An antibody Fv against the transcriptional regulator YhjB

The target was YhjB, a helix-turn-helix transcriptional regulator from Alphaproteobacteria, or possibly one domain of it. The site comprised helical surfaces and a short connecting loop.

Target sequence: MLDQVVESWHHPVELHPVMPKPVAGLTVSQERVALLTERQKDVMRMLADGLINKQIAHRLDISVATVKTHIAAAVRRMRAKNRIHAVAMLIRAEGGC

Starting Fv: VH: QITLKESGPTLVKPTQTLTLTCTFSGFSLSTSSNSVSWIRQPPGKALEWLASIFSFIPNSYNPSLKSRLTVTKDTSKNQVVLTMTNMDPVDTATYYCARKSGGPFDYWGQGTLVTVSS VL: DIQMTQSPSSLSTSVGDRVTITCRASQDILGILAWYQQKPGKAPKLLIYDADKLESGVASRFSGSGSGTDFTFTISSLQPEDVATYFCQQLLDDPTTFGQGTKLEIK

A model of the two together, with the target as the first chain:
Amino acid sequence: MLDQVVESWHHPVELHPVMPKPVAGLTVSQERVALLTERQKDVMRMLADGLINKQIAHRLDISVATVKTHIAAAVRRMRAKNRIHAVAMLIRAEGGC
Amino acid sequence: QITLKESGPTLVKPTQTLTLTCTFSGFSLSTSSNSVSWIRQPPGKALEWLASIFSFIPNSYNPSLKSRLTVTKDTSKNQVVLTMTNMDPVDTATYYCARKSGGPFDYWGQGTLVTVSS
Amino acid sequence: DIQMTQSPSSLSTSVGDRVTITCRASQDILGILAWYQQKPGKAPKLLIYDADKLESGVASRFSGSGSGTDFTFTISSLQPEDVATYFCQQLLDDPTTFGQGTKLEIK
Repeated sequence: MLDQVVESWHHPVELHPVMPKPVAGLTVSQERVALLTERQKDVMRMLADGLINKQIAHRLDISVATVKTHIAAAVRRMRAKNRIHAVAMLIRAEGGC
Repeated sequence: QITLKESGPTLVKPTQTLTLTCTFSGFSLSTSSNSVSWIRQPPGKALEWLASIFSFIPNSYNPSLKSRLTVTKDTSKNQVVLTMTNMDPVDTATYYCARKSGGPFDYWGQGTLVTVSS
Repeated sequence: DIQMTQSPSSLSTSVGDRVTITCRASQDILGILAWYQQKPGKAPKLLIYDADKLESGVASRFSGSGSGTDFTFTISSLQPEDVATYFCQQLLDDPTTFGQGTKLEIK
């Protein structure tokens, strides 16, 4: 298991204060993922599937610094506590159970 | 405890389609950062990656074999299925399924030898 | 595709000796390299990831180093149970590719 990925997968302890109510038919996580740009969704899906920043950068033909910028922007737009929490929300929004 | 096991025919005739199933436990392909890959090893030769299937991103395939390969998953059964068309004796190999979670392949099945006899 | 070339292809040495196996990538792989041990009839076992990090439960006599395109795998003191074939793998890009292997034997 890669140390970077393992260390990034700590379960969040607490969500950010006051989240909007889900719209009918959508969970809170689905609403938060809907706020992302398509590029941000692509990056977050790669993170959720265990790709590390270097692999994502290579696939998208961009710098690692730019990947980190996309992740930070996605975390902010989802109003997530940190990247681990953002990934958990994406998994809840797009996965089962 | 994470385990994987390959199952399917051990003998296939040239031109036939090979279907192998990987049954796994201890992780999920719908709610976690796992992926499952199919990797083969001809007798006495190097490992060759065939395909990967993920929870959230599209499947990936070895470009040299892509027209012959399909992987699918059934997340309710914890199974991944490899289909490889138009088998040839050069495809004789041990076929493995293996898991990774953001890294190298840390868990492997025992492998199943598939012989393609002319 | 990124080609991985190992040397030597085989090696015969004595218990207690230091073993060195090298792996060269056809382009910079940013340190995203793993080493595996494979015994006859068995699946590969992960030993080293990220070029120099020891997998949990793996003996400390195994180590890895290198960067860019040139990587080295070392067994500090060969033990009888280390007889196996060793493979490197790049995981930077698809298709992920493996070295051809180094068969290690005891004299």

All structures and effects described here came from computational prediction, and none was confirmed by experiment. Numbering is sequential along each chain. Binder residues are marked VH or VL, and unmarked residues are the target's.

Initially, CDR-H2 lay around Asp49, while the VL loops met the stretch from Ile52 to Arg59. Each variant was compared with its parent, the best design up to that point.

VH I57G with VL D93Q changed an isoleucine resting against Arg45, Met46 and Asp49 and an aspartate hydrogen-bonded to His58. The pair was predicted to destabilize the complex. No reliable binding mode emerged, and the loss of either side chain could have been responsible.

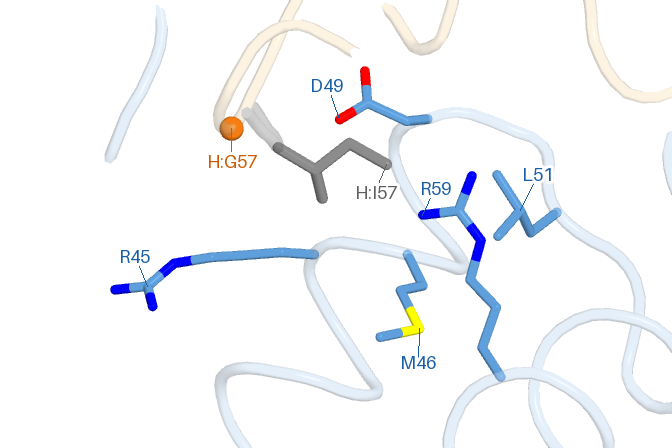
VH I57G on the parent's pose near Arg45, Met46 and Asp49, with the old side chain gray, the new one orange and target residues blue. Throughout, dashed lines are the polar contacts of just the one model drawn; the text follows the consensus of the predictions, so the two can differ.

VH F54V replaced a ring lying against Asp49. The prediction was a less stable complex. The Fv could not be placed with confidence, perhaps because valine was too short to cover that surface.

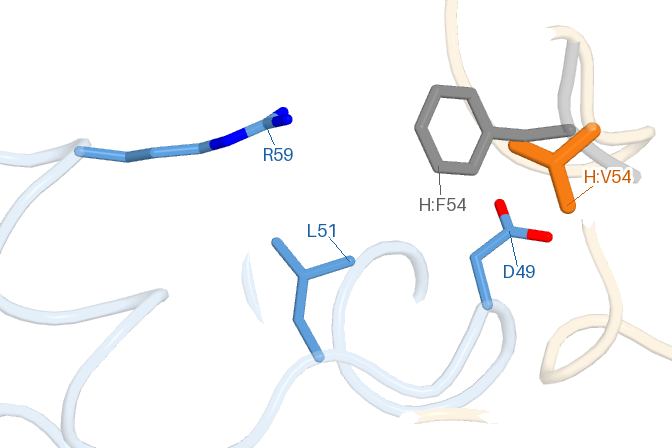
VH F54V on the parent's pose near Asp49, Leu51 and Arg59.

VH I57W enlarged the side chain beside Arg45, Met46 and Asp49. It was predicted to destabilize the complex, and the docking became uncertain. The indole was probably too bulky for this spot.

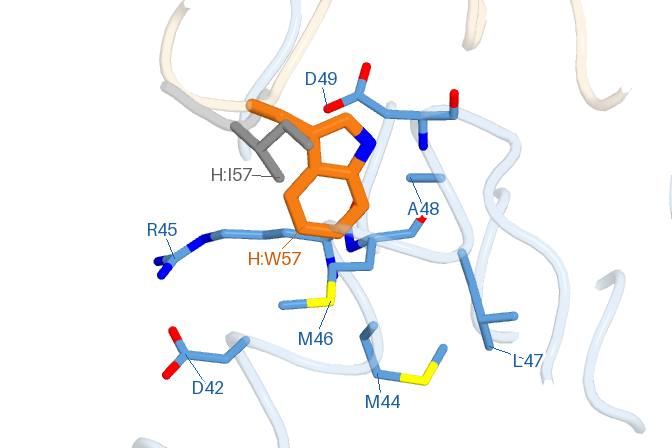
VH I57W on the parent's pose near Arg45, Met46 and Asp49.

VH S32G/F54Y altered a serine that grazed Ala48 and Ile91, along with the ring against Asp49. Predicted to stabilize the complex, this variant became the parent. The Fv shifted: the tyrosine stayed on Asp49, the glycine brushed Ala48 and Asp49, and VH Ser33 gained a hydrogen bond between its backbone and that of Ala48. Glycine's flexibility may have let CDR-H1 settle closer, although neither mutation was tested alone.

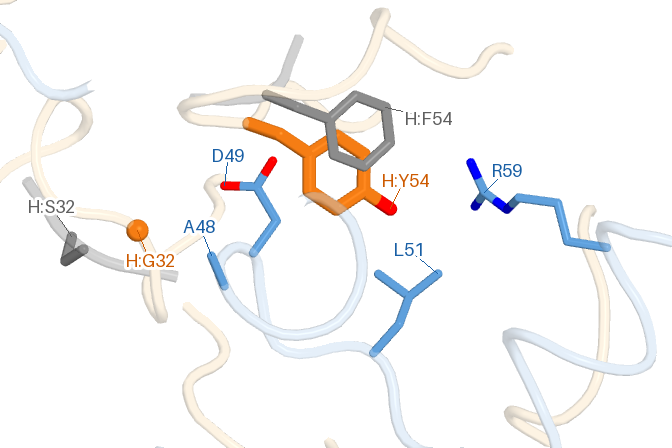
VH S32G/F54Y with Ala48, Asp49 and Arg59.

VH S101T with VL L92H changed a serine in marginal contact with Trp9 and a leucine resting on His58. The modelled complex was destabilized. The Fv adopted a different pose, with the histidine skimming Ala24, Val28 and Arg32 and the threonine lacking a consistent partner. Losing the leucine may have loosened the light chain's hold.

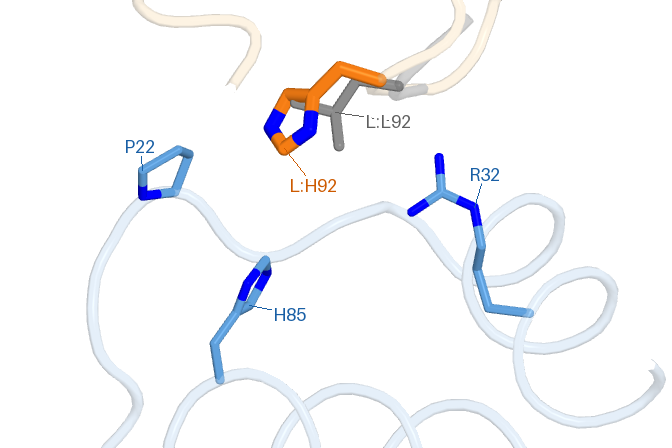
VL L92H near Pro22, Arg32 and His85, with the parent laid onto the variant's pose.

VH G102T with VL L30W replaced a glycine that grazed Trp9, His10 and Gly50 and a leucine against Lys54. Together they were predicted to stabilize the complex, and both were carried forward. In a shifted pose, the threonine sat against Gly50, while the tryptophan reached His58 and kept the packing and backbone hydrogen bond with Lys54. Either added contact might explain the gain.

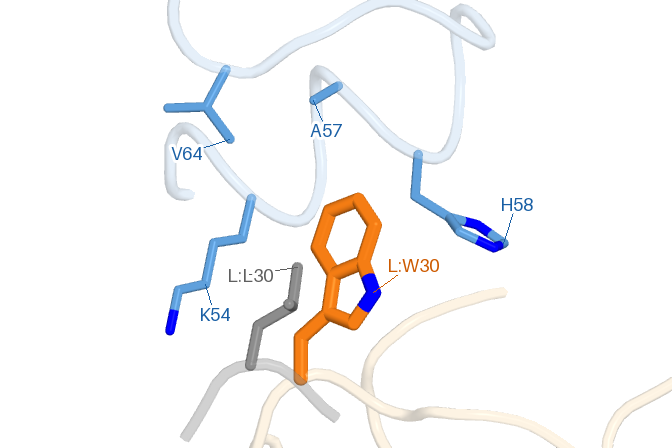
VL L30W with Lys54 and His58.

VH G32H/F56S changed the glycine near Ala48 and Asp49 and a phenylalanine nestled among Arg45, Ala48, Asp49, Leu90, Ile91, Glu94 and Gly95. Strong destabilization was predicted, with no dependable pose. Serine probably left the ring's space unfilled, though the histidine may also have contributed.

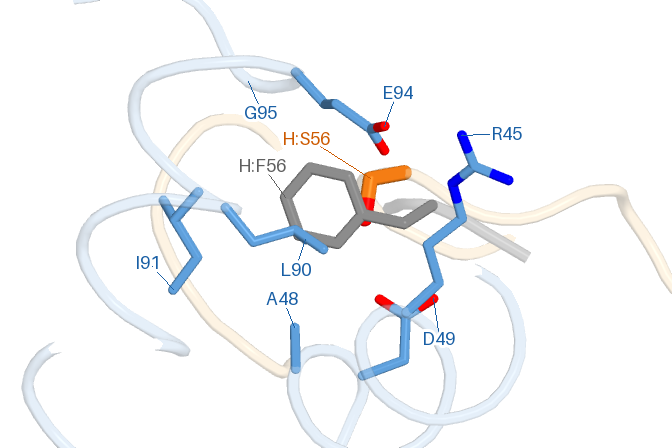
VH F56S on the parent's pose near Arg45, Asp49, Leu90 and Ile91.

VH I57G with VL L92R removed the isoleucine, now against Arg45, Met46 and Leu51, and the leucine on His58. This was predicted to destabilize the complex greatly. No clear binding mode remained. Besides giving up nonpolar contact, the variant put a positive charge near Lys54 and Arg59, which may have repelled it.

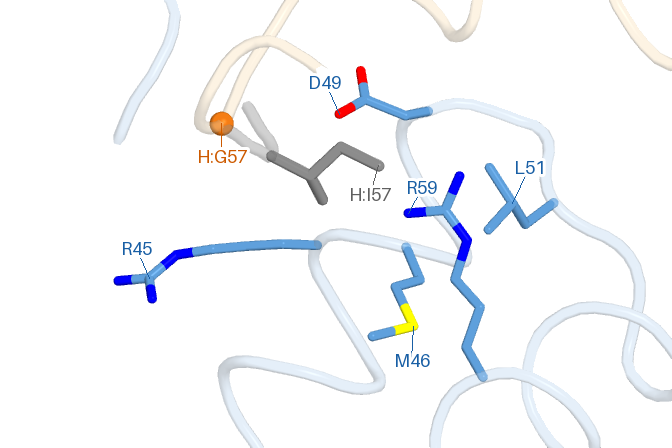
VH I57G on the parent's pose near Arg45, Met46 and Leu51.

VH Y54E/T102W replaced the tyrosine on Asp49, by now also hydrogen-bonded to Arg59, and the threonine on Gly50. The computed complex was far less stable, and its geometry uncertain. Glutamate may have been repelled by Asp49, and tryptophan may have crowded the target's loop.

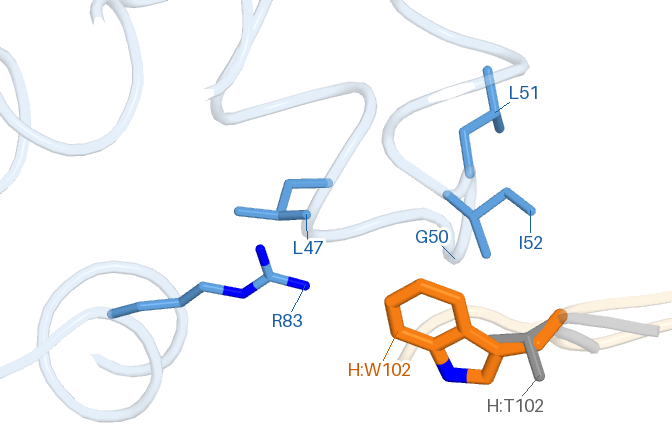
VH T102W on the parent's pose near Gly50, Leu51 and Ile52.

VH I57L swapped the isoleucine against Arg45, Met46 and Leu51 for its isomer. The mutation was predicted to destabilize the complex strongly. Leucine kept those partners and the backbone hydrogen bond to Asp49, and even packed against Asp49, so the contacts did not explain the loss. Isoleucine's branch next to the backbone might have better supported the shape of CDR-H2.

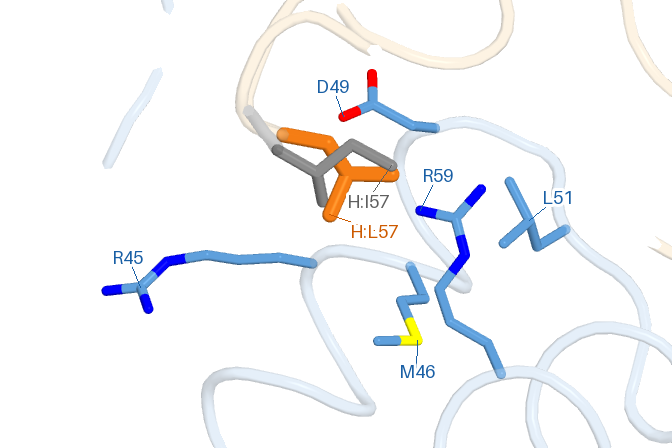
VH I57L near Met46, Asp49 and Leu51, with the parent laid onto the variant's pose.

VH S33T/Y54T changed the serine whose backbone bonded to Ala48 and the tyrosine touching Asp49 and Arg59. A large predicted destabilization followed, without a trustworthy pose. As with valine earlier, a short branched residue at VH 54 probably could not stand in for a ring, although VH S33T could have added to the loss.

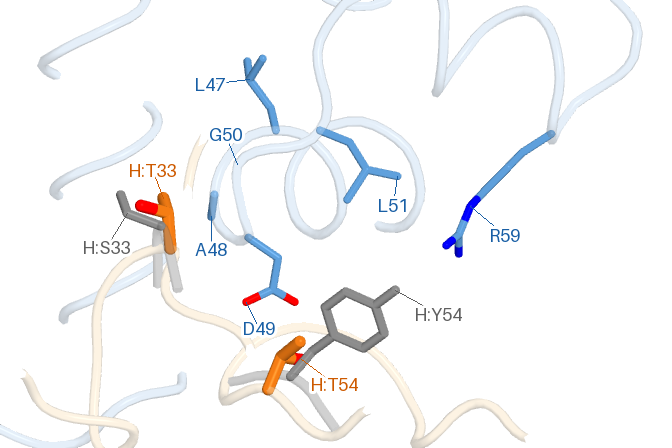
VH S33T/Y54T on the parent's pose near Ala48, Asp49 and Arg59.

VH S30N/I57L altered a serine at the edge of Gly95 and the isoleucine against Arg45, Met46 and Leu51. The complex was predicted to be much less stable. Asparagine remained peripheral and leucine made the same contacts as before. Since VH I57L alone had a similar effect, it was the likely cause.

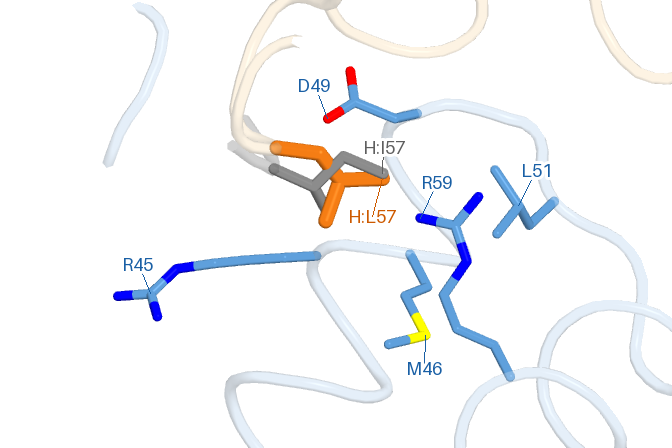
VH I57L with Arg45, Met46, Asp49 and Leu51.

VH N34K with VL W30L changed an asparagine grazing Asp49 and returned the tryptophan on Lys54 and His58 to leucine. The combination was predicted to stabilize the complex and became the parent. Leucine held on to Lys54 but gave up His58, and lysine only brushed Asp49. The contacts offered no clear explanation, though longer-range attraction between the lysine and Asp49 was plausible.

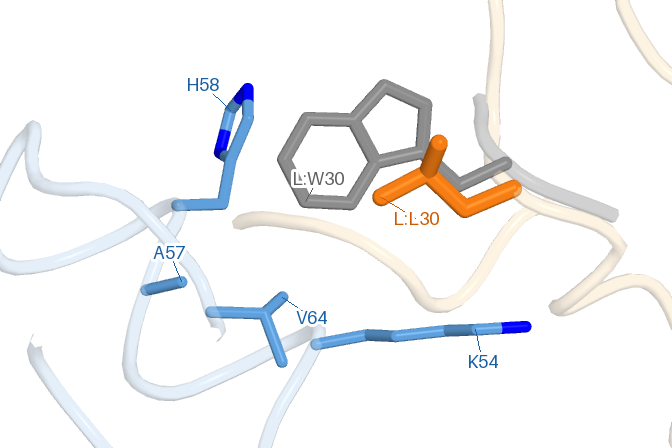
VL W30L with Lys54 and His58.

VH F56E put a carboxylate in place of the ring seated between the Asp49 and Leu90 helices. It was predicted to destabilize the complex severely, leaving no reliable pose. Burying a negative charge beside Asp49 and Glu94 was probably costly, as was losing the aromatic packing.

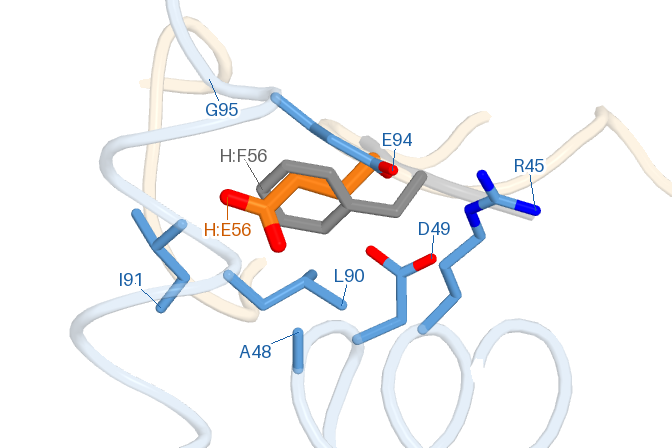
VH F56E on the parent's pose near Asp49, Leu90 and Glu94.

VL L91W enlarged a residue that had met the target through a backbone hydrogen bond with Gln55. This mutation was predicted to stabilize the complex and was kept. Tryptophan preserved the bond and lay against Ile52 and Gln55, suggesting that its broad ring covered surface that leucine missed. Contacts seen earlier, VH Ile57 with Leu51 and VH Thr102 with Gly50, also returned.

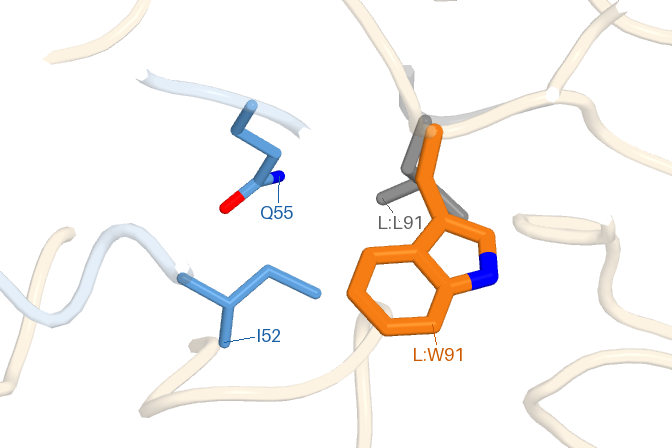
VL L91W with Ile52 and Gln55.

VH S33G/T102K changed the serine bonded to Ala48 and the threonine against Gly50. Predicted stability was essentially unchanged, and the parent was retained. Both contacts survived, presumably because a backbone bond needs no side chain and lysine's aliphatic stem could also rest on Gly50.

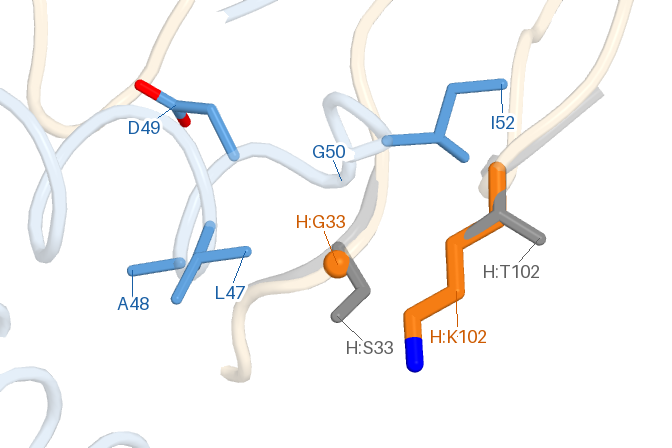
VH S33G/T102K with Ala48 and Gly50.

VH S33G/F56L changed that same serine and the ring between the helices. The pair was predicted to destabilize the complex. Glycine kept the bond to Ala48, while leucine still touched Arg45, Asp49, Leu90 and Glu94 but missed Ala48, Ile91 and Gly95. Because VH S33G had been tolerated in the preceding variant, incomplete filling by leucine was the likelier cause.

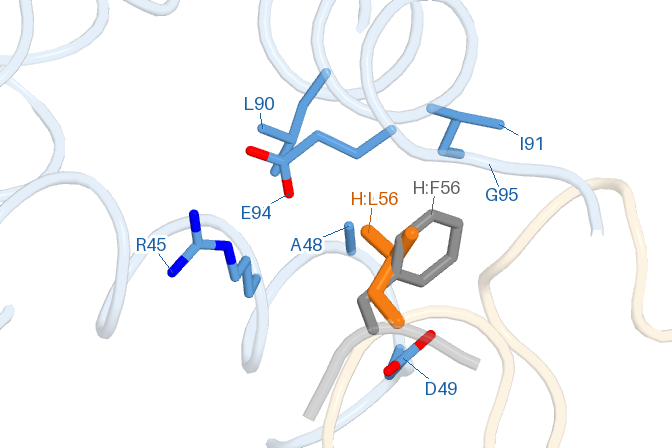
VH F56L with Ala48, Leu90, Ile91 and Gly95.

VH S33V/I57L replaced the serine bonded to Ala48 and the isoleucine against Arg45, Met46 and Leu51. The result was a predicted destabilization. Valine preserved the backbone bond and leucine again added packing against Asp49, but VH Phe56 lost Leu90. The mutations may have disturbed the seating of that ring.

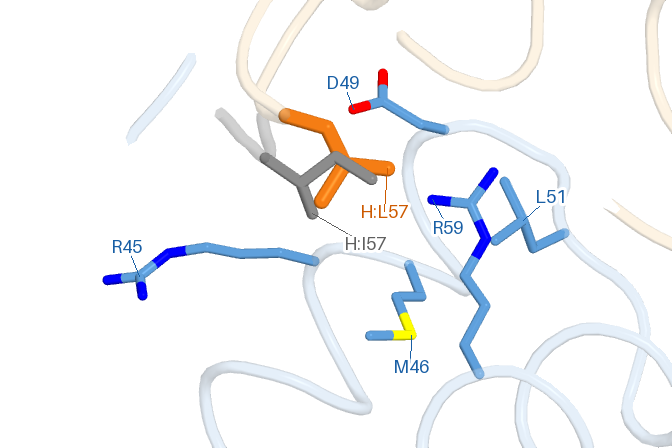
VH I57L with Arg45, Met46, Asp49 and Leu51.

The best design overall carried VH S32G/N34K/F54Y/G102T and VL L91W, and its confidently modelled complex was predicted to be far more stable than the starting one.

Final Fv: VH: QITLKESGPTLVKPTQTLTLTCTFSGFSLSTGSKSVSWIRQPPGKALEWLASIYSFIPNSYNPSLKSRLTVTKDTSKNQVVLTMTNMDPVDTATYYCARKSTGPFDYWGQGTLVTVSS VL: DIQMTQSPSSLSTSVGDRVTITCRASQDILGILAWYQQKPGKAPKLLIYDADKLESGVASRFSGSGSGTDFTFTISSLQPEDVATYFCQQWLDDPTTFGQGTKLEIK

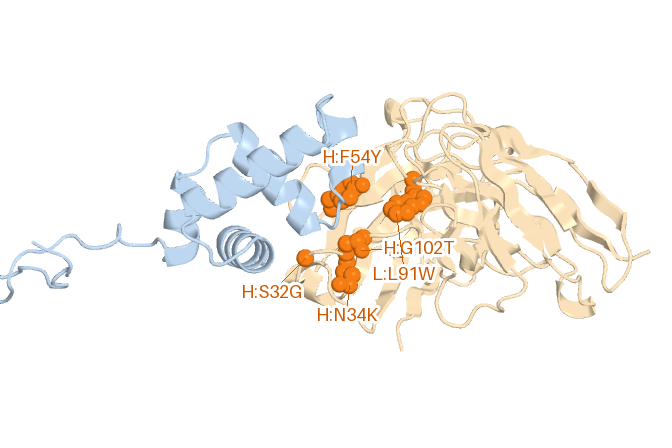
The whole final complex, with the target pale blue, the binder pale orange and side chains that differ from the start as orange spheres.

Taken together, the predictions favored a CDR-H2 that gripped Asp49 through backbone hydrogen bonds from VH 55 to 57. It needed phenylalanine at VH 56 to fill the space between helices, isoleucine specifically at VH 57, and an aromatic ring at VH 54, where tyrosine could also reach Arg59. VH 33, on Ala48, and VH 102, on Gly50, appeared more forgiving.

On the light chain, the predictions favored tryptophan at VL 91 against Ile52 and Gln55. The best design also kept nonpolar VL Leu30, VL Ile32 and VL Leu92 around Lys54, a hydrogen bond from VL Asp93 to His58, and a salt bridge from VL Asp94 to Arg59, though none of these was tested in isolation. The changes to avoid, by these predictions, were small or acidic residues at VH 54 and VH 56, and replacements for VH Ile57, even one as similar as leucine.